Nanobody edits against a PBS lyase HEAT-like repeat protein from Bacillales

Target sequence, possibly a single domain: MQLRRLAVVYLGDLRTPEAMELLYEVLRDASAAVRRTAGDTLSDIGDPAATGPMIAALSDSSKLVRWRAARFLYEVGTDDALEALRAAVDDPEFEVGLQARMAVERIESGEQAAGTVWQQMAGRERGGNK

Starting nanobody (VHH): QVQLVESGGGSVQAGGSLRLSCAASGTTLRTYNVGWFRQAPGKEREGVAALSADRVVTYYADSVKGRFTVSLDNAKNTVYLQMNSLKPEDTALYYCAAWDIFSRISLGLDDYSYWGQGTQVTVSA

Predicted starting complex, target first:
């Protein structure tokens, strides 16, 4: 498990097409911790090519993976995510439902995600909490 | 030294109303998601109502939809929860919270989330 999580971080640094394809496969890893790391890595990259895998991740058994998928789709999602996101608005985890609702509203409005806010605040993040 | 201080809790009979307030100091709430969570004895804390940081979305737990309304007064830096048609099931310690729109929860930690101390709401039959 720990070695696979480190590998995920490394793949995110490479960002080659092959590394990206492996990251998509890792979103189906048996370990929720590994899937979370993959989701976080794909979200940091922000490449819309991950949309399909992240739509699938909206159904993950882990609330943290589902939250990250909804957050990714809030930032880069398009109309093809709406059906899955609308279902996710009813997620039993409050924060997942909130994030999914925000994603639906951004996509339906046609407005750009709060990427400017993210960019302004991203300098305050230091690889997680502290 | 961000502080969130709740007030307005108390005892009320079923069908009654209460308005909770949460005054923030040490930061402006303008750029945070803001909202309310509650915890009944022996239960896990659950989300009740939230207003997204961009103020476009209000979001409510199914159990309170149509009865509770969350709002923010930017000039007073204060979040409110208007609670109508209260039921005994609403009895809980109510917390306000403010959290970053870009919070990373992958490690179970949140650099920019803030919580109040809670205010008790008790609804008797």
């Amino acid at each position: 498990m720990q070695l696979r999580r480190l590998a995920v971080v490394y793949l995110g640094d490479l960002r080659t097409p092959e590394a990206m394809e492996l990251l998509y496969e890792v979103l189906r890893d048996a370990s929720a911790a590994v899937r979370r790391t993959a989701g976080d890595t794909l979200s940091d990259i922000g490449d819309p090519a991950a949309t399909g895998p992240m739509i699938a991740a909206l159904s993950d058994s882990s609330k943290l993976v589902r939250w990250r998928a909804a957050r990714f789709l809030y930032e880069v999602g398009t109309d093809d995510a709406l059906e899955a996101l609308r279902a996710a608005v009813d997620d039993p985890e409050f924060e997942v439902g909130l994030q999914a609702r925000m994603a639906v509203e951004r996509i339906e409005s046609g407005e750009q995600a709060a990427g400017t806010v993210w960019q302004q605040m991203a300098g305050r993040e230091r690889g997680g909490n502290k | 030294q961000v502080q969130l201080v709740e007030s307005g809790g108390g005892s009320v009979q079923a069908g009654g109303s209460l308005r909770l307030s949460c005054a923030a100091s040490g930061t402006t709430l303008r750029t945070y998601n803001v909202g309310w969570f509650r915890q009944a004895p022996g239960k896990e804390r659950e989300g009740v109502a939230a207003l997204s940081a961009d103020r476009v979305v209000t979001y409510y737990a199914d159990s309170v939809k149509g009865r509770f309304t969350v709002s923010l007064d930017n000039a007073k830096n204060t979040v409110y929860l208007q609670m109508n048609s209260l039921k005994p099931e609403d009895t809980a310690l109510y917390y306000c919270a403010a959290w970053d729109i870009f919070s990373r929860i992958s490690l179970g930690l949140d650099d920019y989330s803030y919580w109040g101390q809670g205010t008790q709401v008790t609804v008797s039959a």

The site is largely helical. Binder F37 in the framework and A50, S52, V57 and Y59 in CDR2 cover a mostly hydrophobic stretch of the target around F94, L98 and M102. CDR3 meets target W67 and the charged D44, R68 and R71. All structures and binding effects here are computed, not measured. Each mutant is built on the incumbent, the best design so far.

Mutant 1. R104E reverses a CDR3 charge that forms a salt bridge with target D44 and lies near target R68. Predicted binding after R104E is far weaker. No reliable pose emerges; a likely cause is that glutamate repels the aspartate that arginine attracts.

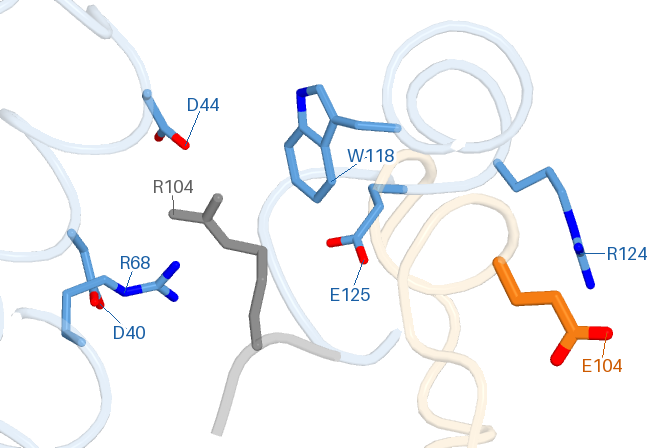
R104E overlaid on the earlier pose, with the old side chain gray, the new one orange and target residues, including D44 and R68, blue. Only one of the repeated predictions is pictured each time, with dashes for its possible hydrogen bonds; the text goes by what most predictions agree on, which may be fewer bonds.

Mutant 2. D54L/Y59V/R104H again replaces the arginine, along with two CDR2 residues. D54 grazes target Y74, while Y59 hydrogen-bonds to the backbone of target V89 and rests on F94, G97 and L98. With these edits, the modelled binder appears to bind much less tightly. Its placement is uncertain. Losing the tyrosine ring or the salt bridge could each explain this.

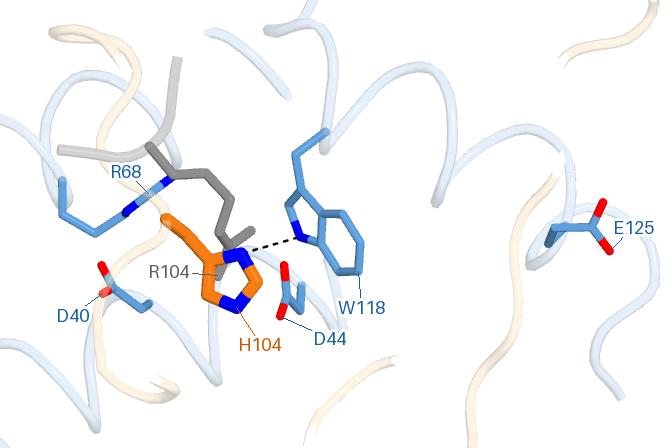
R104H with target D40, D44 and R68.

Mutant 3. S52A/F102W/Y112M changes S52, which lies against target M102, and two CDR3 residues: F102, against target M121, and Y112, with no persistent contact. Swap these in and the nanobody ends up a far weaker predicted binder. There is no dependable pose to interpret, though the bulkier tryptophan or the lost serine hydroxyl may contribute.

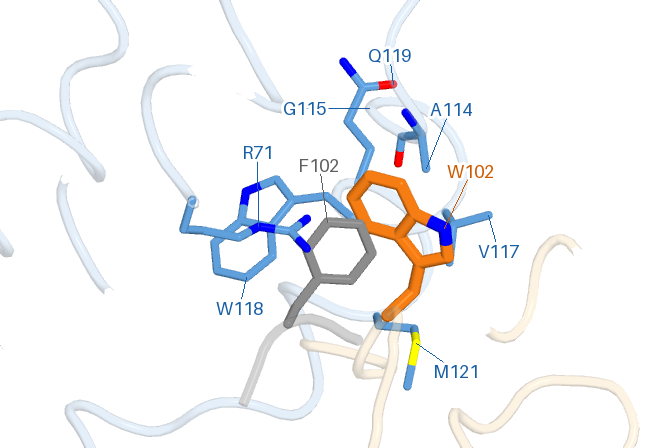
F102W overlaid on the earlier pose, with target R71, W118 and M121.

Mutant 4. D100E lengthens a CDR3 residue that has no lasting contact with the target. The edit severely compromises predicted affinity. The complex is left poorly defined, and direct contacts do not explain why. Since the charge is unchanged, the shorter aspartate may help shape the loop.

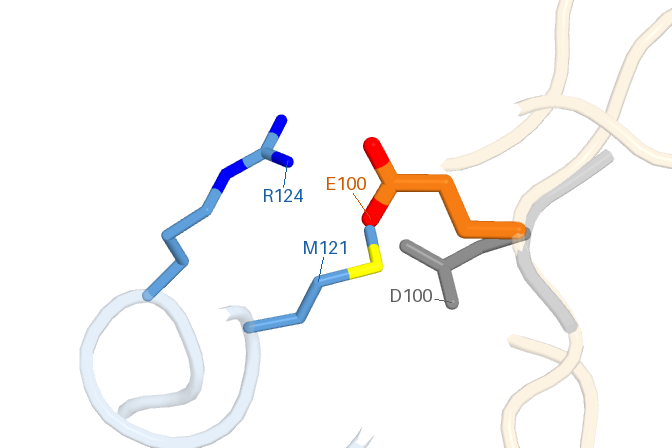
D100E overlaid on the earlier pose, with target M121 and R124.

Mutant 5. Y59S/L109E/D110T removes the ring lying on target F94, G97 and L98 and changes two CDR3 residues without stable contacts. Compared with the incumbent, this binder shows a large loss of computed affinity. No clear binding mode remains. Serine probably cannot fill the tyrosine's space, although the loop edits may also matter.

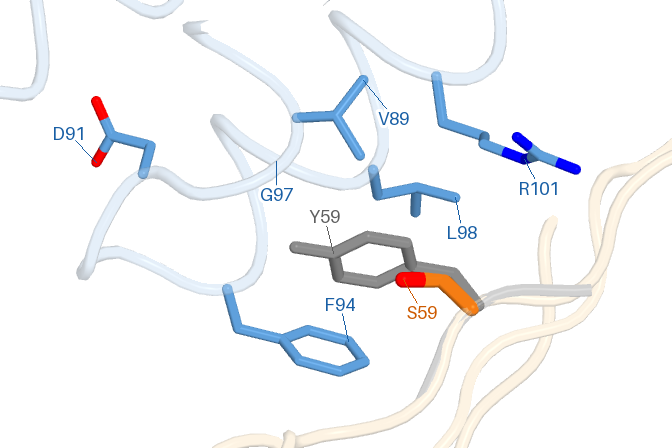
Y59S overlaid on the earlier pose, with target V89, F94 and L98.

Mutant 6. L107K puts a charge on a CDR3 position that brushes target R5. The mutant is predicted to bind about as well as the incumbent. The pose moves and the lysine finds no steady partner, suggesting that this side chain contributes little. The starting design stays.

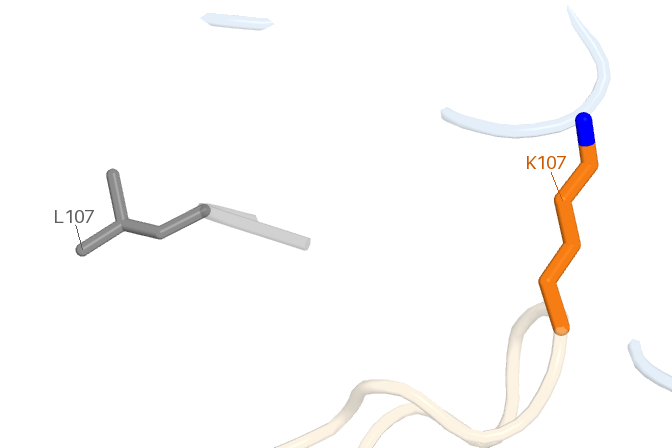
L107K, with the old binder overlaid on the new pose and no target residue near enough to draw.

Mutant 7. I105T makes a CDR3 residue resting on target W67 smaller and more polar. Predicted binding after I105T is about the same, and the edit is dropped. The W67 contact disappears while the binder's R104 backbone gains a hydrogen bond to target R68, which may compensate.

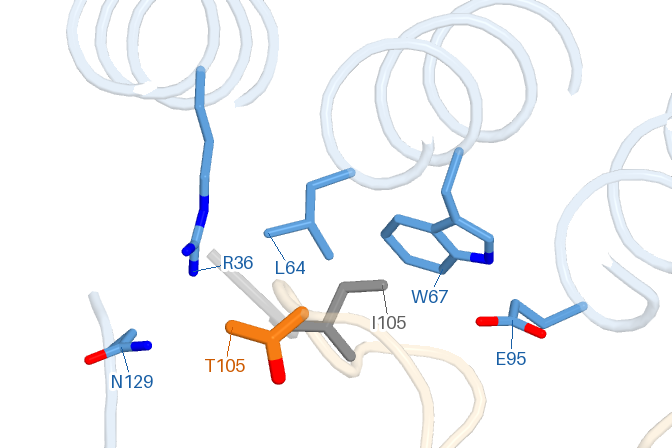
I105T with target L64, W67 and E95.

Mutant 8. T58Y/F102M/Y112L enlarges a CDR2 residue that skims target R101, and again replaces F102, against target M121, and the noncontacting Y112. With these edits, the binder is predicted to bind far less tightly. No trustworthy pose results. Mutant 3 also changes positions 102 and 112, so one of those aromatics may matter, but neither is tested alone.

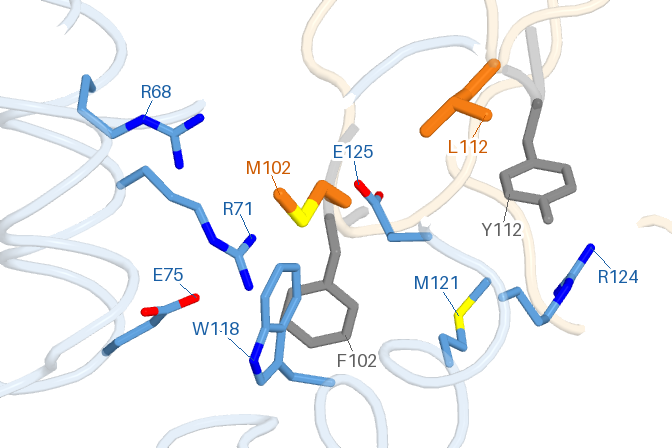
F102M and Y112L overlaid on the earlier pose, with target R71, W118 and M121.

Mutant 9. D54S removes the CDR2 charge that grazes target Y74. Swap it in and the modelled binder ends up binding much like the incumbent, which stays. Serine makes no stable contact. Hydrogen bonds appear from the binder's R104 backbone to target R68 and from binder Y112 to target E95, without evident benefit.

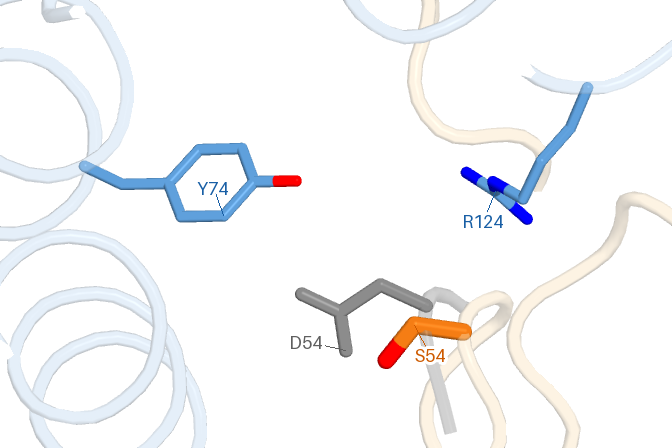
D54S with target Y74 and R124.

Mutant 10. V56A/I105V/L107I trims V56 in CDR2, which lightly touches target E105, trims I105 on target W67, and reshapes L107 near target R5. The combination boosts predicted affinity and becomes the incumbent. A56 still only brushes E105, V105 skims target W67 and R68, and I107 has no lasting partner. These contacts do not explain the gain, and no single edit can be credited.

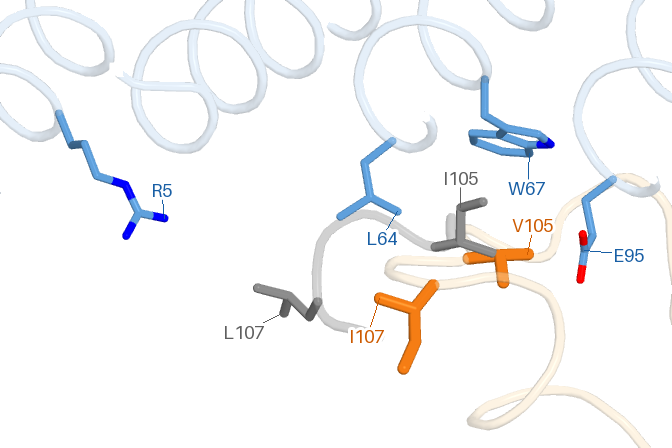
I105V and L107I with target R5, L64, W67 and E95.

Mutant 11. I101V/R104P/G108A alters three CDR3 residues. I101 touches target M121 and hydrogen-bonds through its backbone to target R71, R104 pairs with target D44, and G108 has no regular contact. Compared with the incumbent, this binder shows a large loss of predicted affinity. In a shifted pose, V101 keeps the backbone bond, P104 meets target W67 and V105 meets target E95. The missing salt bridge is a plausible cause, consistent with mutant 1.

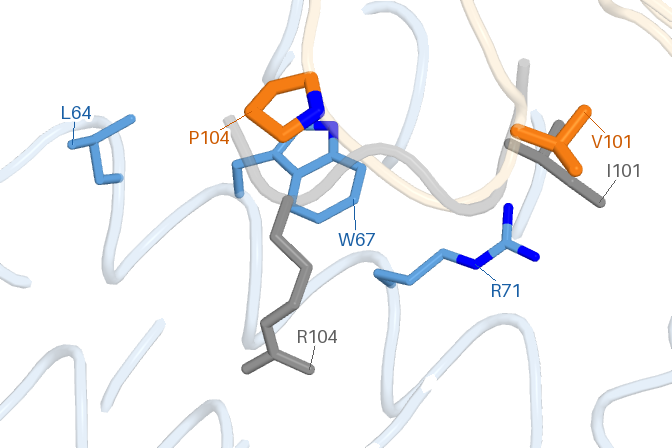
R104P and I101V with target L64, W67 and R71, the old binder overlaid on the new pose.

Mutant 12. I101V/F102I/G108T revisits positions 101 and 108 and replaces F102, now against target A122. The mutant is expected to bind about as well as the incumbent and is not kept. V101 retains the bond to target R71, I102 loses steady contact and T108 grazes target L64. Binder D54 gains a hydrogen bond to target Y74 and binder L109 reaches target E95, perhaps offsetting the lost packing. Tolerance of I101V here points further toward R104P in mutant 11.

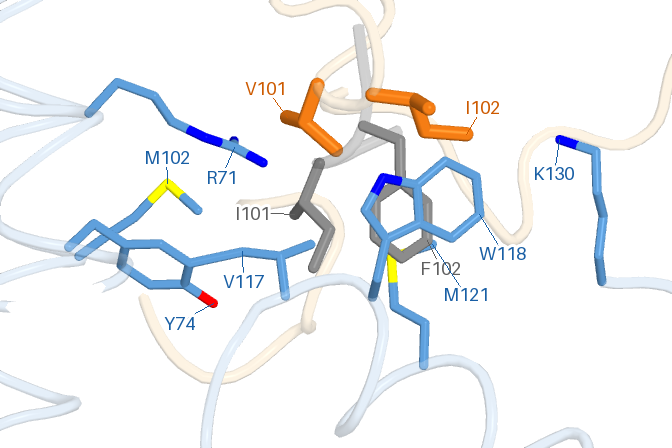
F102I and I101V with target R71, Y74 and M121.

Mutant 13. Y59L replaces the tyrosine that bonds to the target V89 backbone and covers F94, G97, L98 and now R101. Computed binding after Y59L is weaker. Leucine keeps the hydrophobic contacts but loses V89 and R101. The pose moves, breaking the salt bridge between binder R104 and target D44, despite new packing by binder Y32, N33 and S52. Hydrophobicity alone seems insufficient; the hydroxyl may help align the binder.

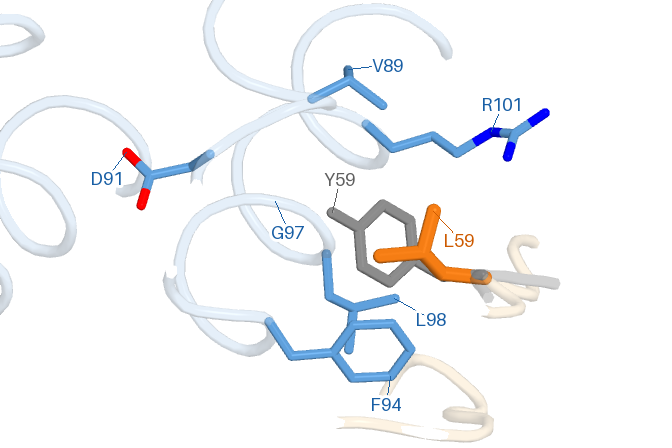
Y59L with target V89, F94, L98 and R101.

Mutant 14. D54N turns a CDR2 aspartate, currently without a stable contact, into its neutral amide. With D54N, the modelled binder appears to bind more tightly, and the edit is carried forward. N54 hydrogen-bonds to target E105, and binder R104 adds a hydrogen bond to target S43. Since serine brought no gain in the starting design, the amide's reach may matter beyond simply removing the charge.

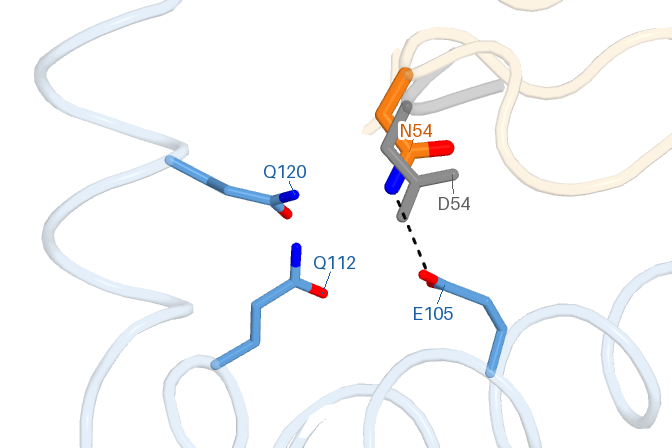
D54N with target E105, Q112 and Q120.

Mutant 15. I101P changes the CDR3 residue whose backbone bonds to target R71. Swap in proline and the nanobody ends up a stronger predicted binder, the new incumbent. The R71 bond survives, while binder N54 loses its bond to target E105 and binder F102 leaves target M121. The contacts offer no explanation; proline may hold the loop in a shape suited to binding.

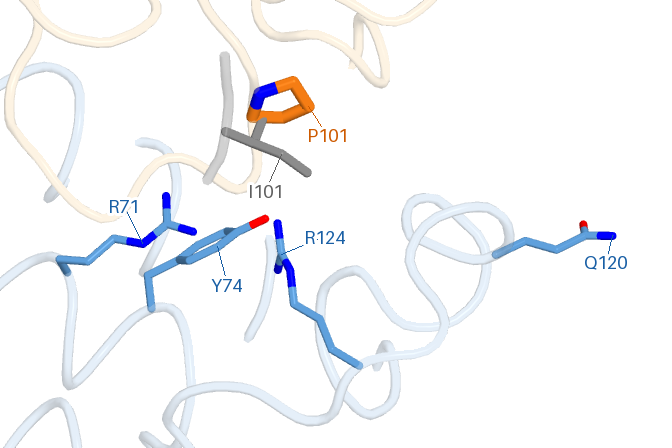
I101P with target R71 and Y74.

Mutant 16. Y59D puts an acid in place of the tyrosine spanning target V89, F94, G97, L98 and R101. The edit compromises predicted affinity. D59 forms a salt bridge with R101 but gives up the other contacts, and binder F37 moves from target F94 to E95. Binder K65 also comes near the like-charged R101. The new ion pair apparently cannot replace the ring and its hydrogen bond.

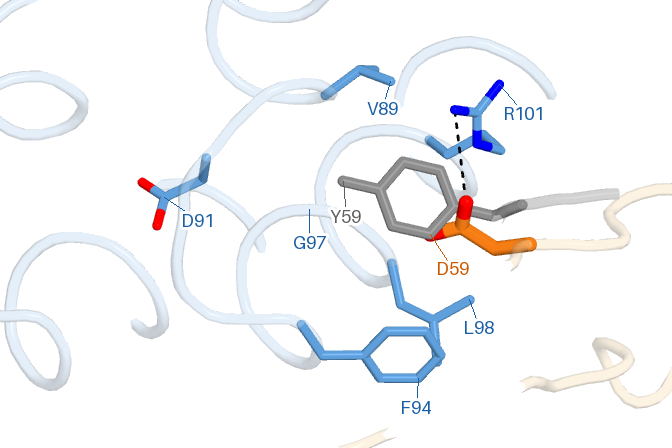
Y59D with target V89, F94, L98 and R101.

Mutant 17. S106K lengthens and charges a CDR3 residue lying against target W67. Compared with the incumbent, this binder shows essentially no change in predicted affinity and is set aside. Lysine keeps W67 and reaches target E95, and the bond from binder N54 to target E105 returns. The cost of ordering a flexible side chain may cancel any benefit.

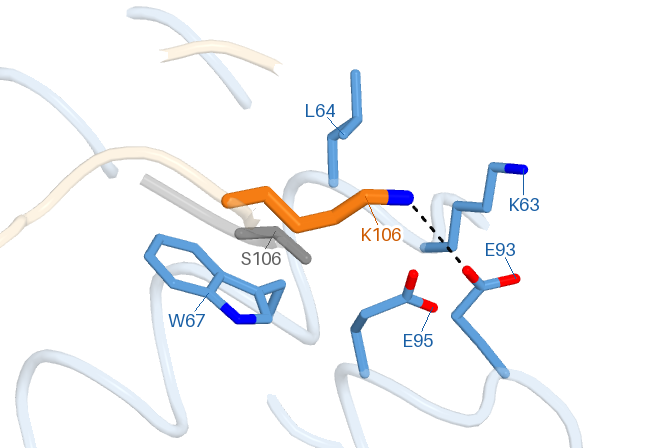
S106K with target W67, E93 and E95.

Mutant 18. V57W enlarges the CDR2 valine nestled against target R101, M102 and E105. The mutant is predicted to bind far less avidly than the incumbent. Tryptophan touches the same residues, but the pose shifts and binder A56 loses its packing against E105. The indole is probably too large for this close approach to the helix.

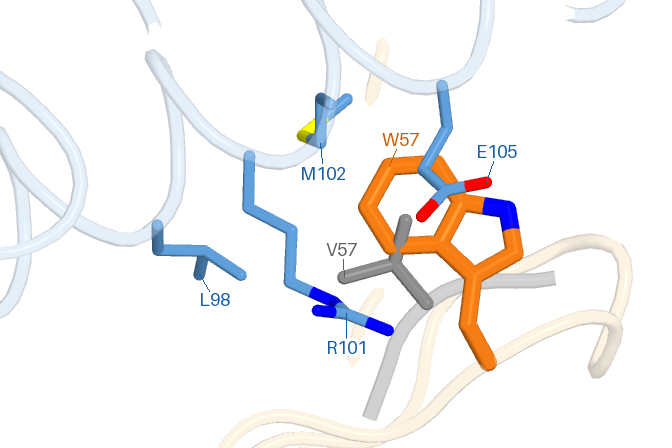
V57W with target L98, R101, M102 and E105.

The best design is mutant 15, which carries D54N/V56A/I101P/I105V/L107I. It has a confidently modelled interface and is predicted to bind far better than the start.

Final sequence: QVQLVESGGGSVQAGGSLRLSCAASGTTLRTYNVGWFRQAPGKEREGVAALSANRAVTYYADSVKGRFTVSLDNAKNTVYLQMNSLKPEDTALYYCAAWDPFSRVSIGLDDYSYWGQGTQVTVSA

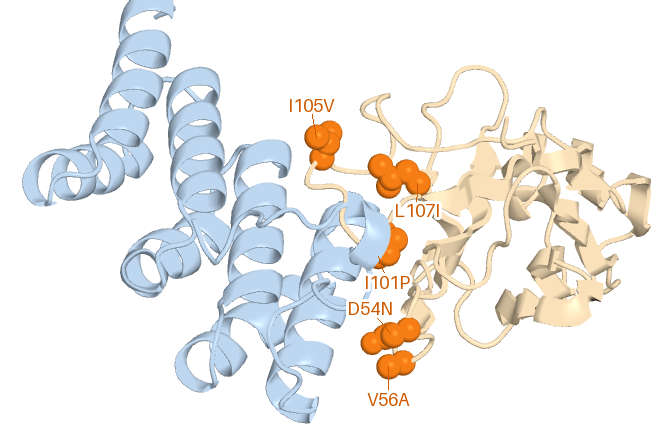
The final complex, with the target pale blue, the binder pale orange and side chains that differ from the start as orange spheres.

The predictions favor a binder with two anchors. One is tyrosine at 59, whose ring covers the target's F94/G97/L98 patch and whose hydroxyl can reach the V89 backbone. Binder F37, A50 and W99 extend that packing, while compact S52, A56 and V57 fit against target M102 or E105. The other is arginine at 104, which in the final model pairs with target D44 and E75 and hydrogen-bonds to S43, despite nearby target arginines.

Around these anchors, the predictions favor asparagine at binder position 54, aspartate at 100 and proline at 101, with its backbone bond to target R71. Binder positions 105 to 107 tolerate the substitutions tried. The models argue against reversing the charge at 104, replacing Y59 with an aliphatic or acidic residue, lengthening D100 or putting a bulky side chain at 57.